Biochemist: A methionine lies amid the helices and loops of this site on a DUF86 domain-containing protein from Cyanobacteriota.

The target's sequence is MSSSRSEQARIQDILNSITSIQKHVANLDFDDFCGNETIQKAVLYDLIVIGEPAKNISSETQAKANIPWHLMGDMRNIMAHEYFQVNLKITWSTIQNNLPTVIEPLEKLLRNLR

The starting minibinder is DENVEAVIKFKEKGVPKVIVFRKDETVKIYEEDEEKPESAFAKGMLFWQLYDLVKEEGVDLKDLEEQVEVFMDFGFEEDVARQLAKKLIEEVNQ

Predicted structure:
């Protein structure tokens, strides 16, 4: 009972963080992103906030959405310690190509858990 | 280094480099013999891109040999492709 509500909160946190990233990079291209250290730091923080809750979703709940939960969770760690040397190209690719693919599956999962 | 999980050597435009997978789930890329990494990123970023390549080709996430072919077609040398495929299988299948 209470664990279902806390997983709903974790899934909502992931969705909110993806939305935050999309807002930060709205109307930017890669060169704009590379030139804006403040946005880079905000995005890196949001990526950590995606990875942490993803590590804490039960196997049963994970089975209800075909997304790479483990790889999402593996995004949390680098940003806390090495962000000044972060590869901006792979970060940008994650934002543009990978994060959007999980939005609809997560929204559907959240509706089914509520 | 006790925090190193795995190392993969490769060349980029003729320059020898190493990918260092660390136990804290970070990845660092160095030019060979350099003390400072040229870049660092979360392990999940790399493997999510590789996961999408495998899924796009319809390859089973447990099939090593087919994944090696996918990564070679993407541009990796066979030994690098094989090491990355082994790690991807490990990452997605626990």
């Amino acid at each position: 009972m209470s664990s279902s509500r806390s997983e709903q909160a974790r899934i909502q946190d992931i969705l909110n963080s993806i939305t935050s990233i999309q807002k930060h990079v709205a109307n930017l291209d890669f060169d704009d992103f590379c030139g804006n250290e403040t946005i880079q730091k905000a995005v890196l923080y949001d990526l950590i906030v995606i990875g942490e809750p993803a590590k804490n979703i039960s196997s049963e709940t994970q089975a209800k959405a075909n997304i790479p939960w483990h790889l999402m969770g593996d995004m949390r760690n680098i940003m806390a310690h090495e962000y000044f040397q972060v590869n901006l190209k792979i970060t940008w690719s994650t934002i543009q190509n990978n994060l959007p693919t999980v939005i609809e599956p997560l929204e559907k999962l959240l509706r089914n858990l509520r | 280094d006790e925090n190193v999980e795995a190392v993969i050597k490769f060349k980029e435009k003729g320059v020898p480099k190493v990918i260092v997978f660390r136990k804290d789930e970070t990845v660092k890329i160095y030019e060979e013999d350099e003390e400072k990494p040229e870049s660092a990123f979360a392990k999940g970023m790399l493997f999510w891109q590789l996961y999408d390549l495998v899924k796009e080709e319809g390859v089973d996430l447990k099939d090593l040999e087919e994944q090696v072919e996918v990564f070679m077609d993407f541009g990796f040398e066979e030994d690098v492709a094989r090491q990355l495929a082994k790690k991807l299988i490990e990452e997605v299948n626990q």

How are mutations in the binder judged?

Structural biologist: Every structure is predicted, and every effect comes from comparing computed interfaces, with nothing measured.

Biochemist: What about phenylalanine in place of Ala40 and proline in place of Ala42?

Structural biologist: Both sit in a binder loop. Ala40 makes backbone hydrogen bonds with target Gln85 and Asn87, while Ala42 touches target Met75 and Ile78. Computed binding goes up sharply, making this the working design. Phe40 reaches target His81, Gln85 and Val86, and Pro42 adds target Asn77. The ring probably buries more surface while proline stiffens the loop, though their shares aren't separated here.

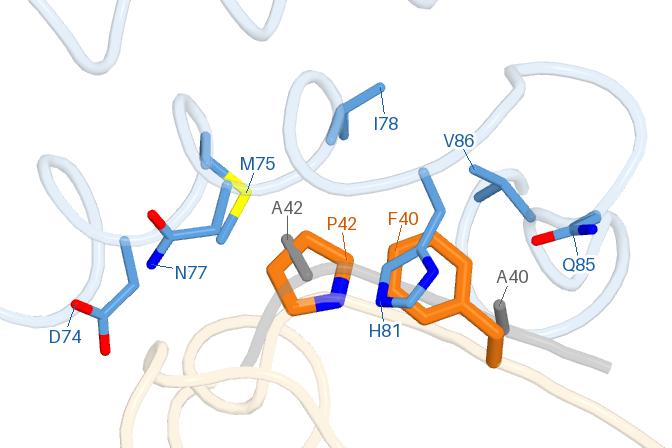
Phe40 and Pro42 replacing alanines near target Met75, Ile78, His81 and Val86, with old side chains gray, new ones orange and target residues blue. Here and below, any dashes link polar atoms that lie close in one sampled model; the text follows the consensus of the predictions, so the two can differ.

Biochemist: And methionine in place of Trp48?

Structural biologist: Trp48, in the binder's first helix, lies against target Pro68, Met72, Asn98, Leu99 and Val102. The mutation is computed to be unfavorable. Methionine picks up target Leu71 and Met75 but loses Pro68, Leu99 and Val102, suggesting that this patch needs a broad ring.

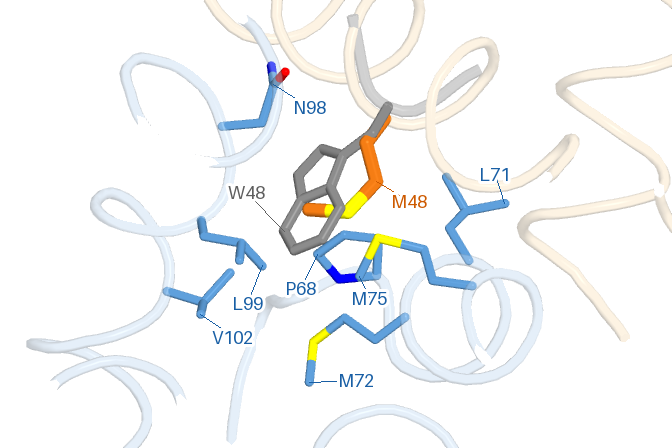
Methionine replacing Trp48, near target Met72, Leu99 and Val102.

Biochemist: Glycine in place of Glu25, with tyrosine in place of Leu46?

Structural biologist: Glu25, on the third strand, hydrogen-bonds to target Asn77 near target Asp74, and Leu46, in the first helix, grazes target Ile90. This design comes out behind in the prediction. Gly25 only brushes Asn77, and Tyr46 leans on Ile90. The contacts don't reveal which mutation is responsible.

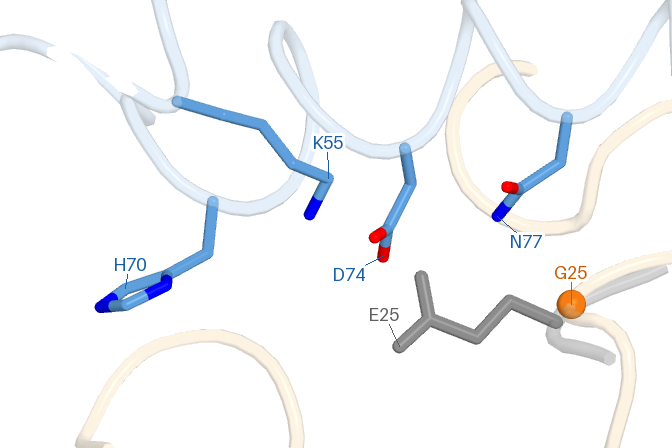
Glycine replacing Glu25, near target Asp74 and Asn77.

Biochemist: What follows from isoleucine in place of Phe47 and leucine in place of Trp48?

Structural biologist: Phe47 touches target Leu71, beside the tryptophan's patch. Computed binding goes down steeply. No reliable bound arrangement emerges, so lost aromatic coverage is only a plausible explanation.

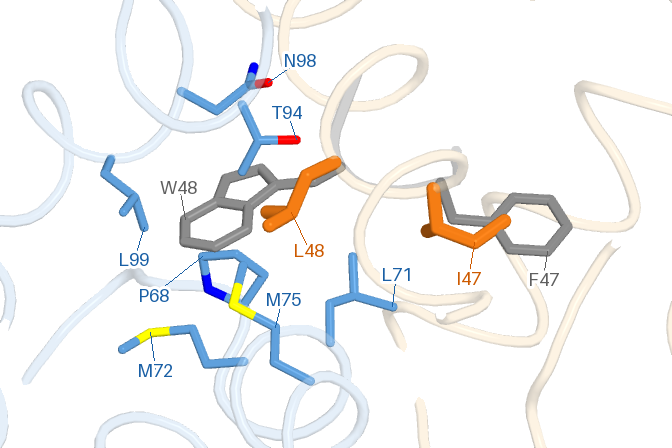
Ile47 and Leu48 mutations, with target Pro68, Leu71 and Met72.

Biochemist: Asparagine in place of both Ser39 and Asp52?

Structural biologist: Ser39, in the loop, rests against target Asn87, and Asp52, in the first helix, hydrogen-bonds to target Asn98. The pair is computed to be unfavorable. Both contacts survive, leaving the cause unclear.

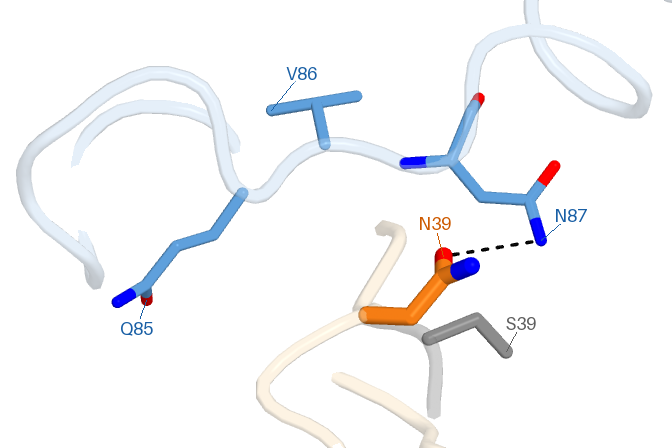
Asparagine replacing Ser39, near target Gln85 and Asn87.

Biochemist: How about glycine in place of Glu25 with asparagine in place of Gln49?

Structural biologist: Glu25 bonds to target Asn77, while Gln49, in the first helix, touches target Ile90 and hydrogen-bonds to target Ser93. Computed binding stays about level, so neither is kept. Gly25 makes a backbone bond with Asn77, Asn49 switches to target Asn98, and binder Lys43 meets target Asp74. Gains and losses may cancel.

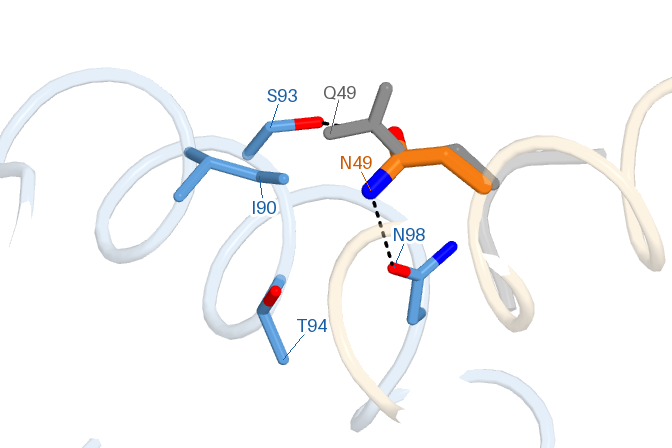
Asparagine replacing Gln49, near target Ile90, Ser93 and Asn98.

Biochemist: Glycine in place of Phe40 and aspartate in place of Pro42?

Structural biologist: Phe40 covers target His81, Gln85 and Val86, and Pro42 sits against target Met75, Asn77 and Ile78. The design comes out far behind in the prediction, with no dependable placement on the target. Glycine may loosen the loop, while aspartate would bring charge to a largely nonpolar spot.

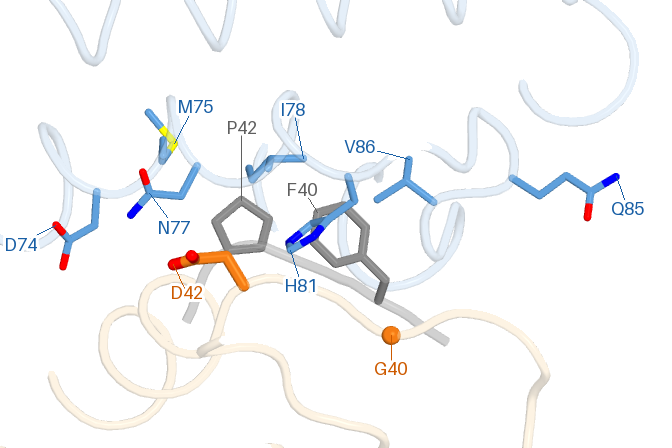
Gly40 and Asp42 mutations, with target Met75, Ile78 and His81.

Biochemist: And asparagine in place of Asp52 alone?

Structural biologist: Asp52's partner is target Asn98. The prediction is essentially unchanged, and the working design stands. Asparagine keeps the hydrogen bond, so the charge seems dispensable. That implicates Asn39, or the combination, in the earlier paired loss.

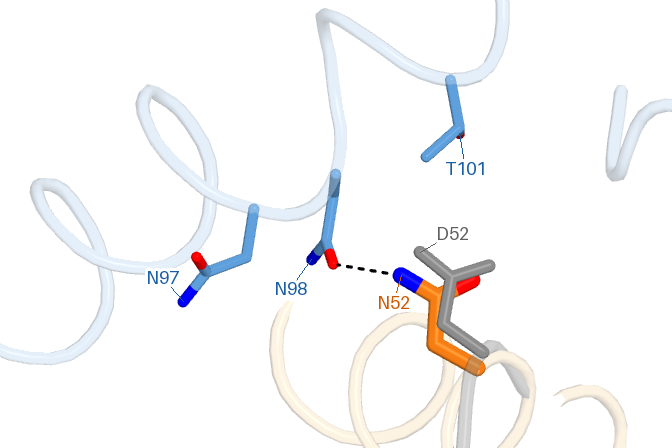
Asparagine replacing Asp52, near target Asn97, Asn98 and Thr101.

Biochemist: What about glycine in place of Glu25 alone?

Structural biologist: Glu25 bonds to target Asn77 but holds its negative charge near target Asp74. Computed binding goes up, and Gly25 joins the working design. It scarcely reaches Asn77, while binder Lys43 settles against Asp74. Relief of charge repulsion probably outweighs the lost bond, which suggests that Tyr46 and Asn49 each masked this benefit earlier.

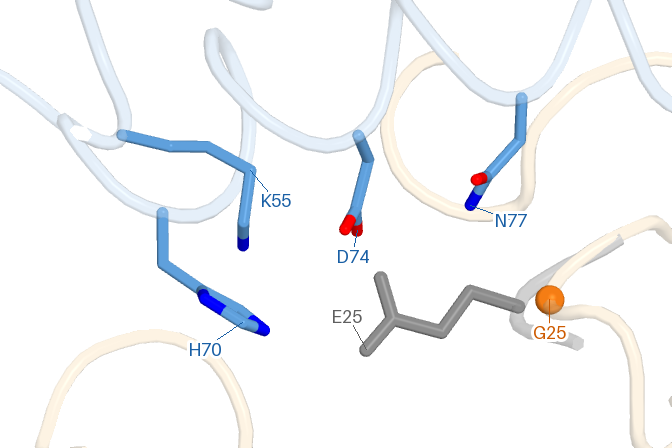
Glycine replacing Glu25, with target Lys55, Asp74 and Asn77.

Biochemist: Alanine in place of Phe40, with glutamate in place of Val92?

Structural biologist: Phe40 lies on target His81, Gln85 and Val86, and Val92, in the third helix, touches target Leu71. Together they are computed to be unfavorable. Ala40 offers only backbone hydrogen bonds, and Glu92 hardly meets Leu71. Either loss of nonpolar contact could contribute.

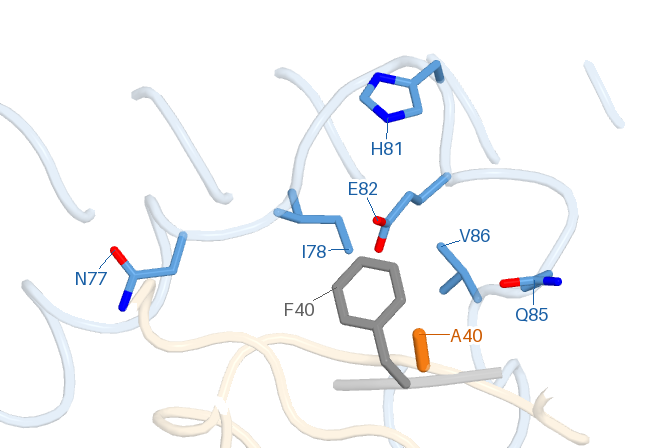
Alanine replacing Phe40, near target His81, Gln85 and Val86.

Biochemist: How does the design fare with tryptophan in place of Leu46 and serine in place of Gln94?

Structural biologist: Leu46 skims target Ile90, and Gln94, at the binder's end, rests on target His70. Computed binding goes down a long way. The complex is too uncertain to read contacts from, although tryptophan may be too bulky there, as tyrosine may have been.

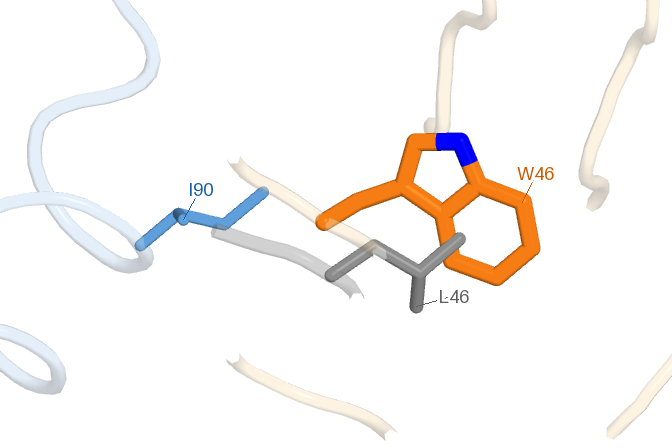
Tryptophan replacing Leu46, near target Ile90.

Biochemist: And methionine in place of Trp48, now with Gly25 present?

Structural biologist: Trp48 still spans target Pro68, Met72, Asn98, Leu99 and Val102. This time the mutation comes out far behind in the prediction. Methionine again shifts toward target Leu71 and Met75, and binder Phe40 loses target His81 and Val86. The tryptophan may therefore help seat the loop as well as fill its own patch.

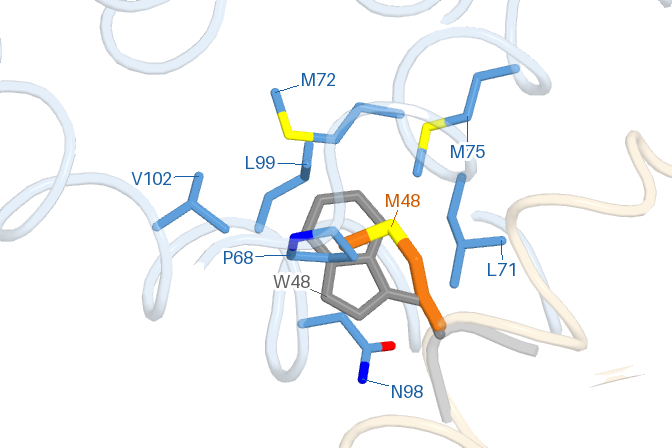
Methionine replacing Trp48, with target Pro68, Leu71, Met75 and Val102.

Biochemist: Valine in place of Phe41 and glutamate in place of Tyr51?

Structural biologist: Phe41, in the loop, touches target Ile90, while Tyr51, in the first helix, covers target Pro68 and Leu71. The pair is computed to be strongly unfavorable. Val41 retains Ile90 and adds target Asn87, but Glu51 makes little contact with either of tyrosine's partners. Trading a ring for a charge on that nonpolar surface is the likelier cause, though it isn't isolated.

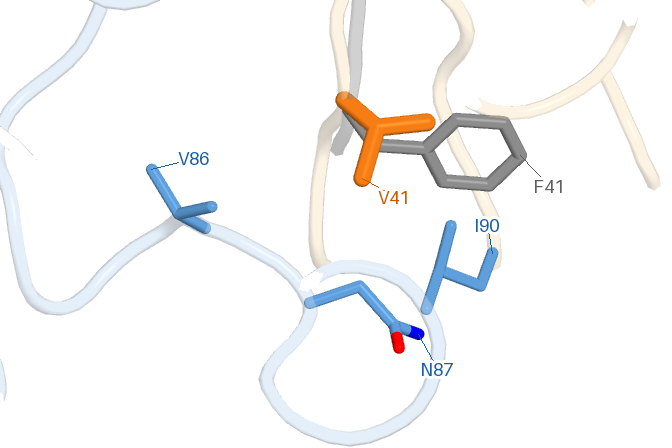
Valine replacing Phe41, near target Asn87 and Ile90.

Biochemist: What about alanine in place of Phe40 with glutamate in place of Asp52?

Structural biologist: Phe40 occupies the patch around target His81 and Val86, and Asp52 bonds to target Asn98. Computed binding goes down markedly. Ala40 is left with backbone bonds, and Glu52 merely brushes target Asn98 and Thr101. Besides the missing ring, glutamate's extra length may spoil a hydrogen bond that asparagine preserves.

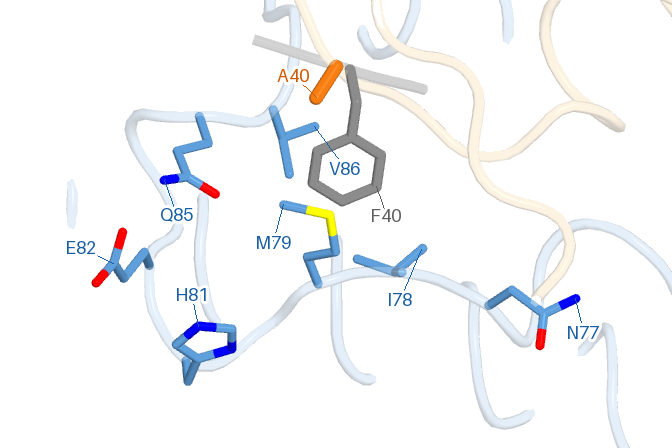
Alanine replacing Phe40, with target Ile78, His81 and Val86.

Biochemist: Histidine in place of Phe40 and glutamate in place of Phe41?

Structural biologist: The first ring contacts target His81, Gln85 and Val86, and the second contacts target Ile90. In the prediction, this design comes out far behind. It has no trustworthy binding arrangement, so I can only infer that two polar side chains suit this surface poorly.

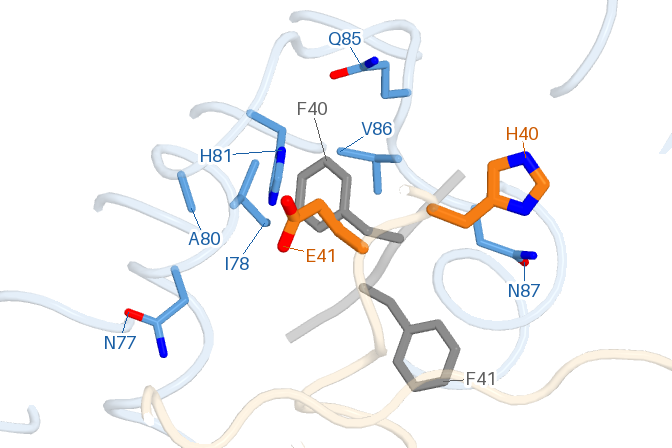
His40 and Glu41 mutations laid onto the earlier design's pose, near target His81, Gln85, Val86 and Asn87.

Biochemist: Glutamate in place of Ser39 and leucine in place of Phe47?

Structural biologist: Ser39 touches target Asn87, and Phe47 touches target Leu71. The pair comes out ahead in the prediction, and both enter the working design. Leu47 keeps the Leu71 contact. Glu39 only grazes target Gln85 and Asn87, but neighboring binder Glu38 now rests against Gln85 and hydrogen-bonds to it, while binder Gln49 lets go of target Ile90 and Ser93. A small loop adjustment may explain the gain, though neither mutation can take the credit alone.

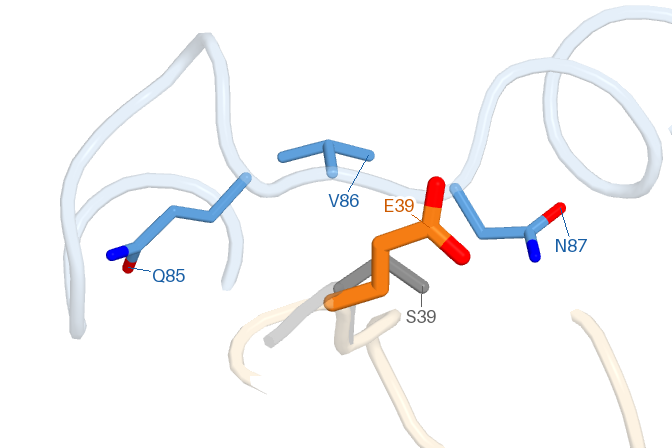
Glutamate replacing Ser39, near target Gln85 and Asn87.

Biochemist: How about alanine in place of Phe40 and phenylalanine in place of Met45?

Structural biologist: Phe40 now reaches target Ile78 as well as His81, Gln85 and Val86. Met45, in the first helix, nestles among target Met75, Ile90, Thr91 and Thr94. The mutations are computed to be very unfavorable. Ala40 loses even the backbone bonds, and Phe45 trades Thr91 for target Leu47. The missing loop ring could account for much of this, so Phe45's own effect is uncertain.

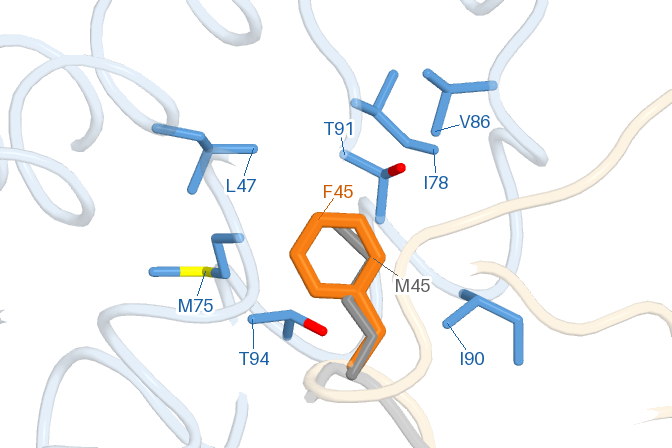
Phenylalanine replacing Met45, near target Leu47, Met75, Ile90 and Thr94.

Biochemist: And lysine in place of Gly44?

Structural biologist: Gly44, in the first helix, makes only faint contact with target Leu71, Asp74 and Met75. Computed binding goes down sharply. Lysine presses against Leu71 and Asp74 and hydrogen-bonds to the backbone of target His70. Meanwhile binder Asp24 leaves target Ala80, and binder Gly25 and Glu38 lose their bonds to target Asn77 and Gln85. A long side chain probably wedges the surfaces apart, despite its suitable charge.

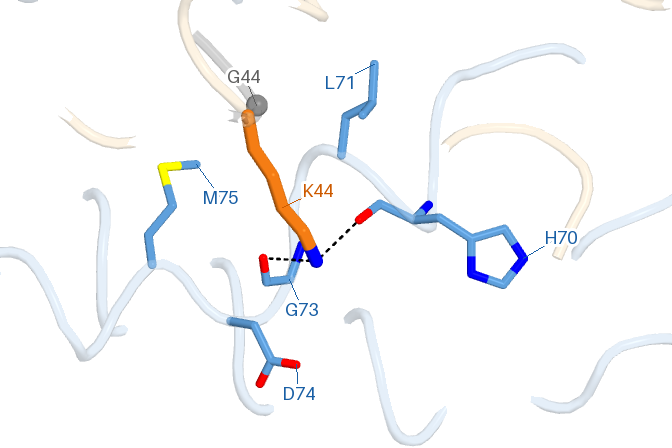
Lysine replacing Gly44, near target His70, Leu71 and Asp74.

Biochemist: Alanine in place of Phe40, with leucine in place of Phe41?

Structural biologist: Phe40 combines its ring contacts with backbone bonds to target Gln85 and Asn87, and Phe41 leans on target Ile90. This design comes out far behind in the prediction. Leu41 still meets Ile90, whereas Ala40 has no consistent contact with the target, which again points toward the ring at position 40.

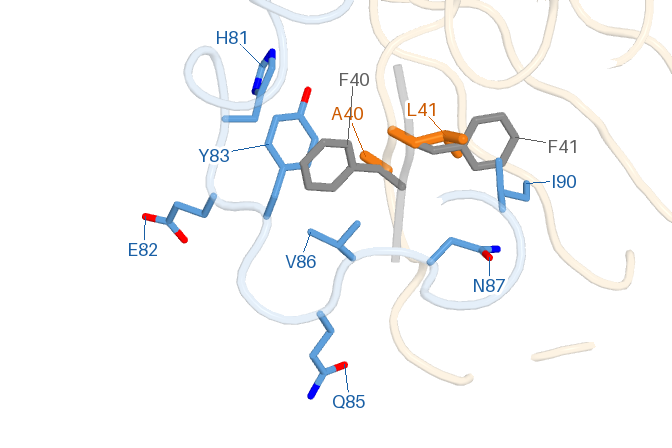
Ala40 and Leu41 mutations, with target His81, Val86 and Ile90.

Biochemist: Which design is best overall?

Structural biologist: It carries Gly25, Glu39, Phe40, Pro42 and Leu47. Its interface is confidently predicted, and its computed binding is far above that of the start.

Its sequence is DENVEAVIKFKEKGVPKVIVFRKDGTVKIYEEDEEKPEEFFPKGMLLWQLYDLVKEEGVDLKDLEEQVEVFMDFGFEEDVARQLAKKLIEEVNQ

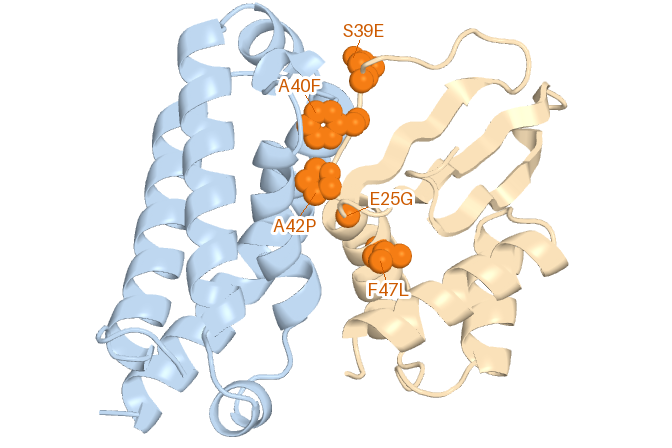
The whole final complex, with the target pale blue, the binder pale orange and side chains that differ from the start as orange spheres.

Biochemist: So what does this target want from a binder?

Structural biologist: The predictions favor two aromatic anchors. Binder Trp48 spans target Pro68, Met72, Leu99 and Val102, where methionine is a poor substitute. Binder Phe40 covers target Ile78, His81, Gln85 and Val86 while its backbone pairs with the target's loop. Every design that removes it falls behind, although always with a second mutation.

Around these anchors, the favored binder is mostly nonpolar. Pro42 and Met45 lie on target Met75, Phe41 on target Ile90, and Leu47, Tyr51 and Val92 on target Leu71. At the polar edge, either aspartate or asparagine at binder position 52 bonds to target Asn98, and glycine at position 25 is preferred to a glutamate near target Asp74.

The predictions argue against a long side chain at binder position 44. More tentatively, since the evidence comes from paired mutations, they also argue against large rings at position 46 and charges in place of the nonpolar contacts at 41, 42, 51 and 92.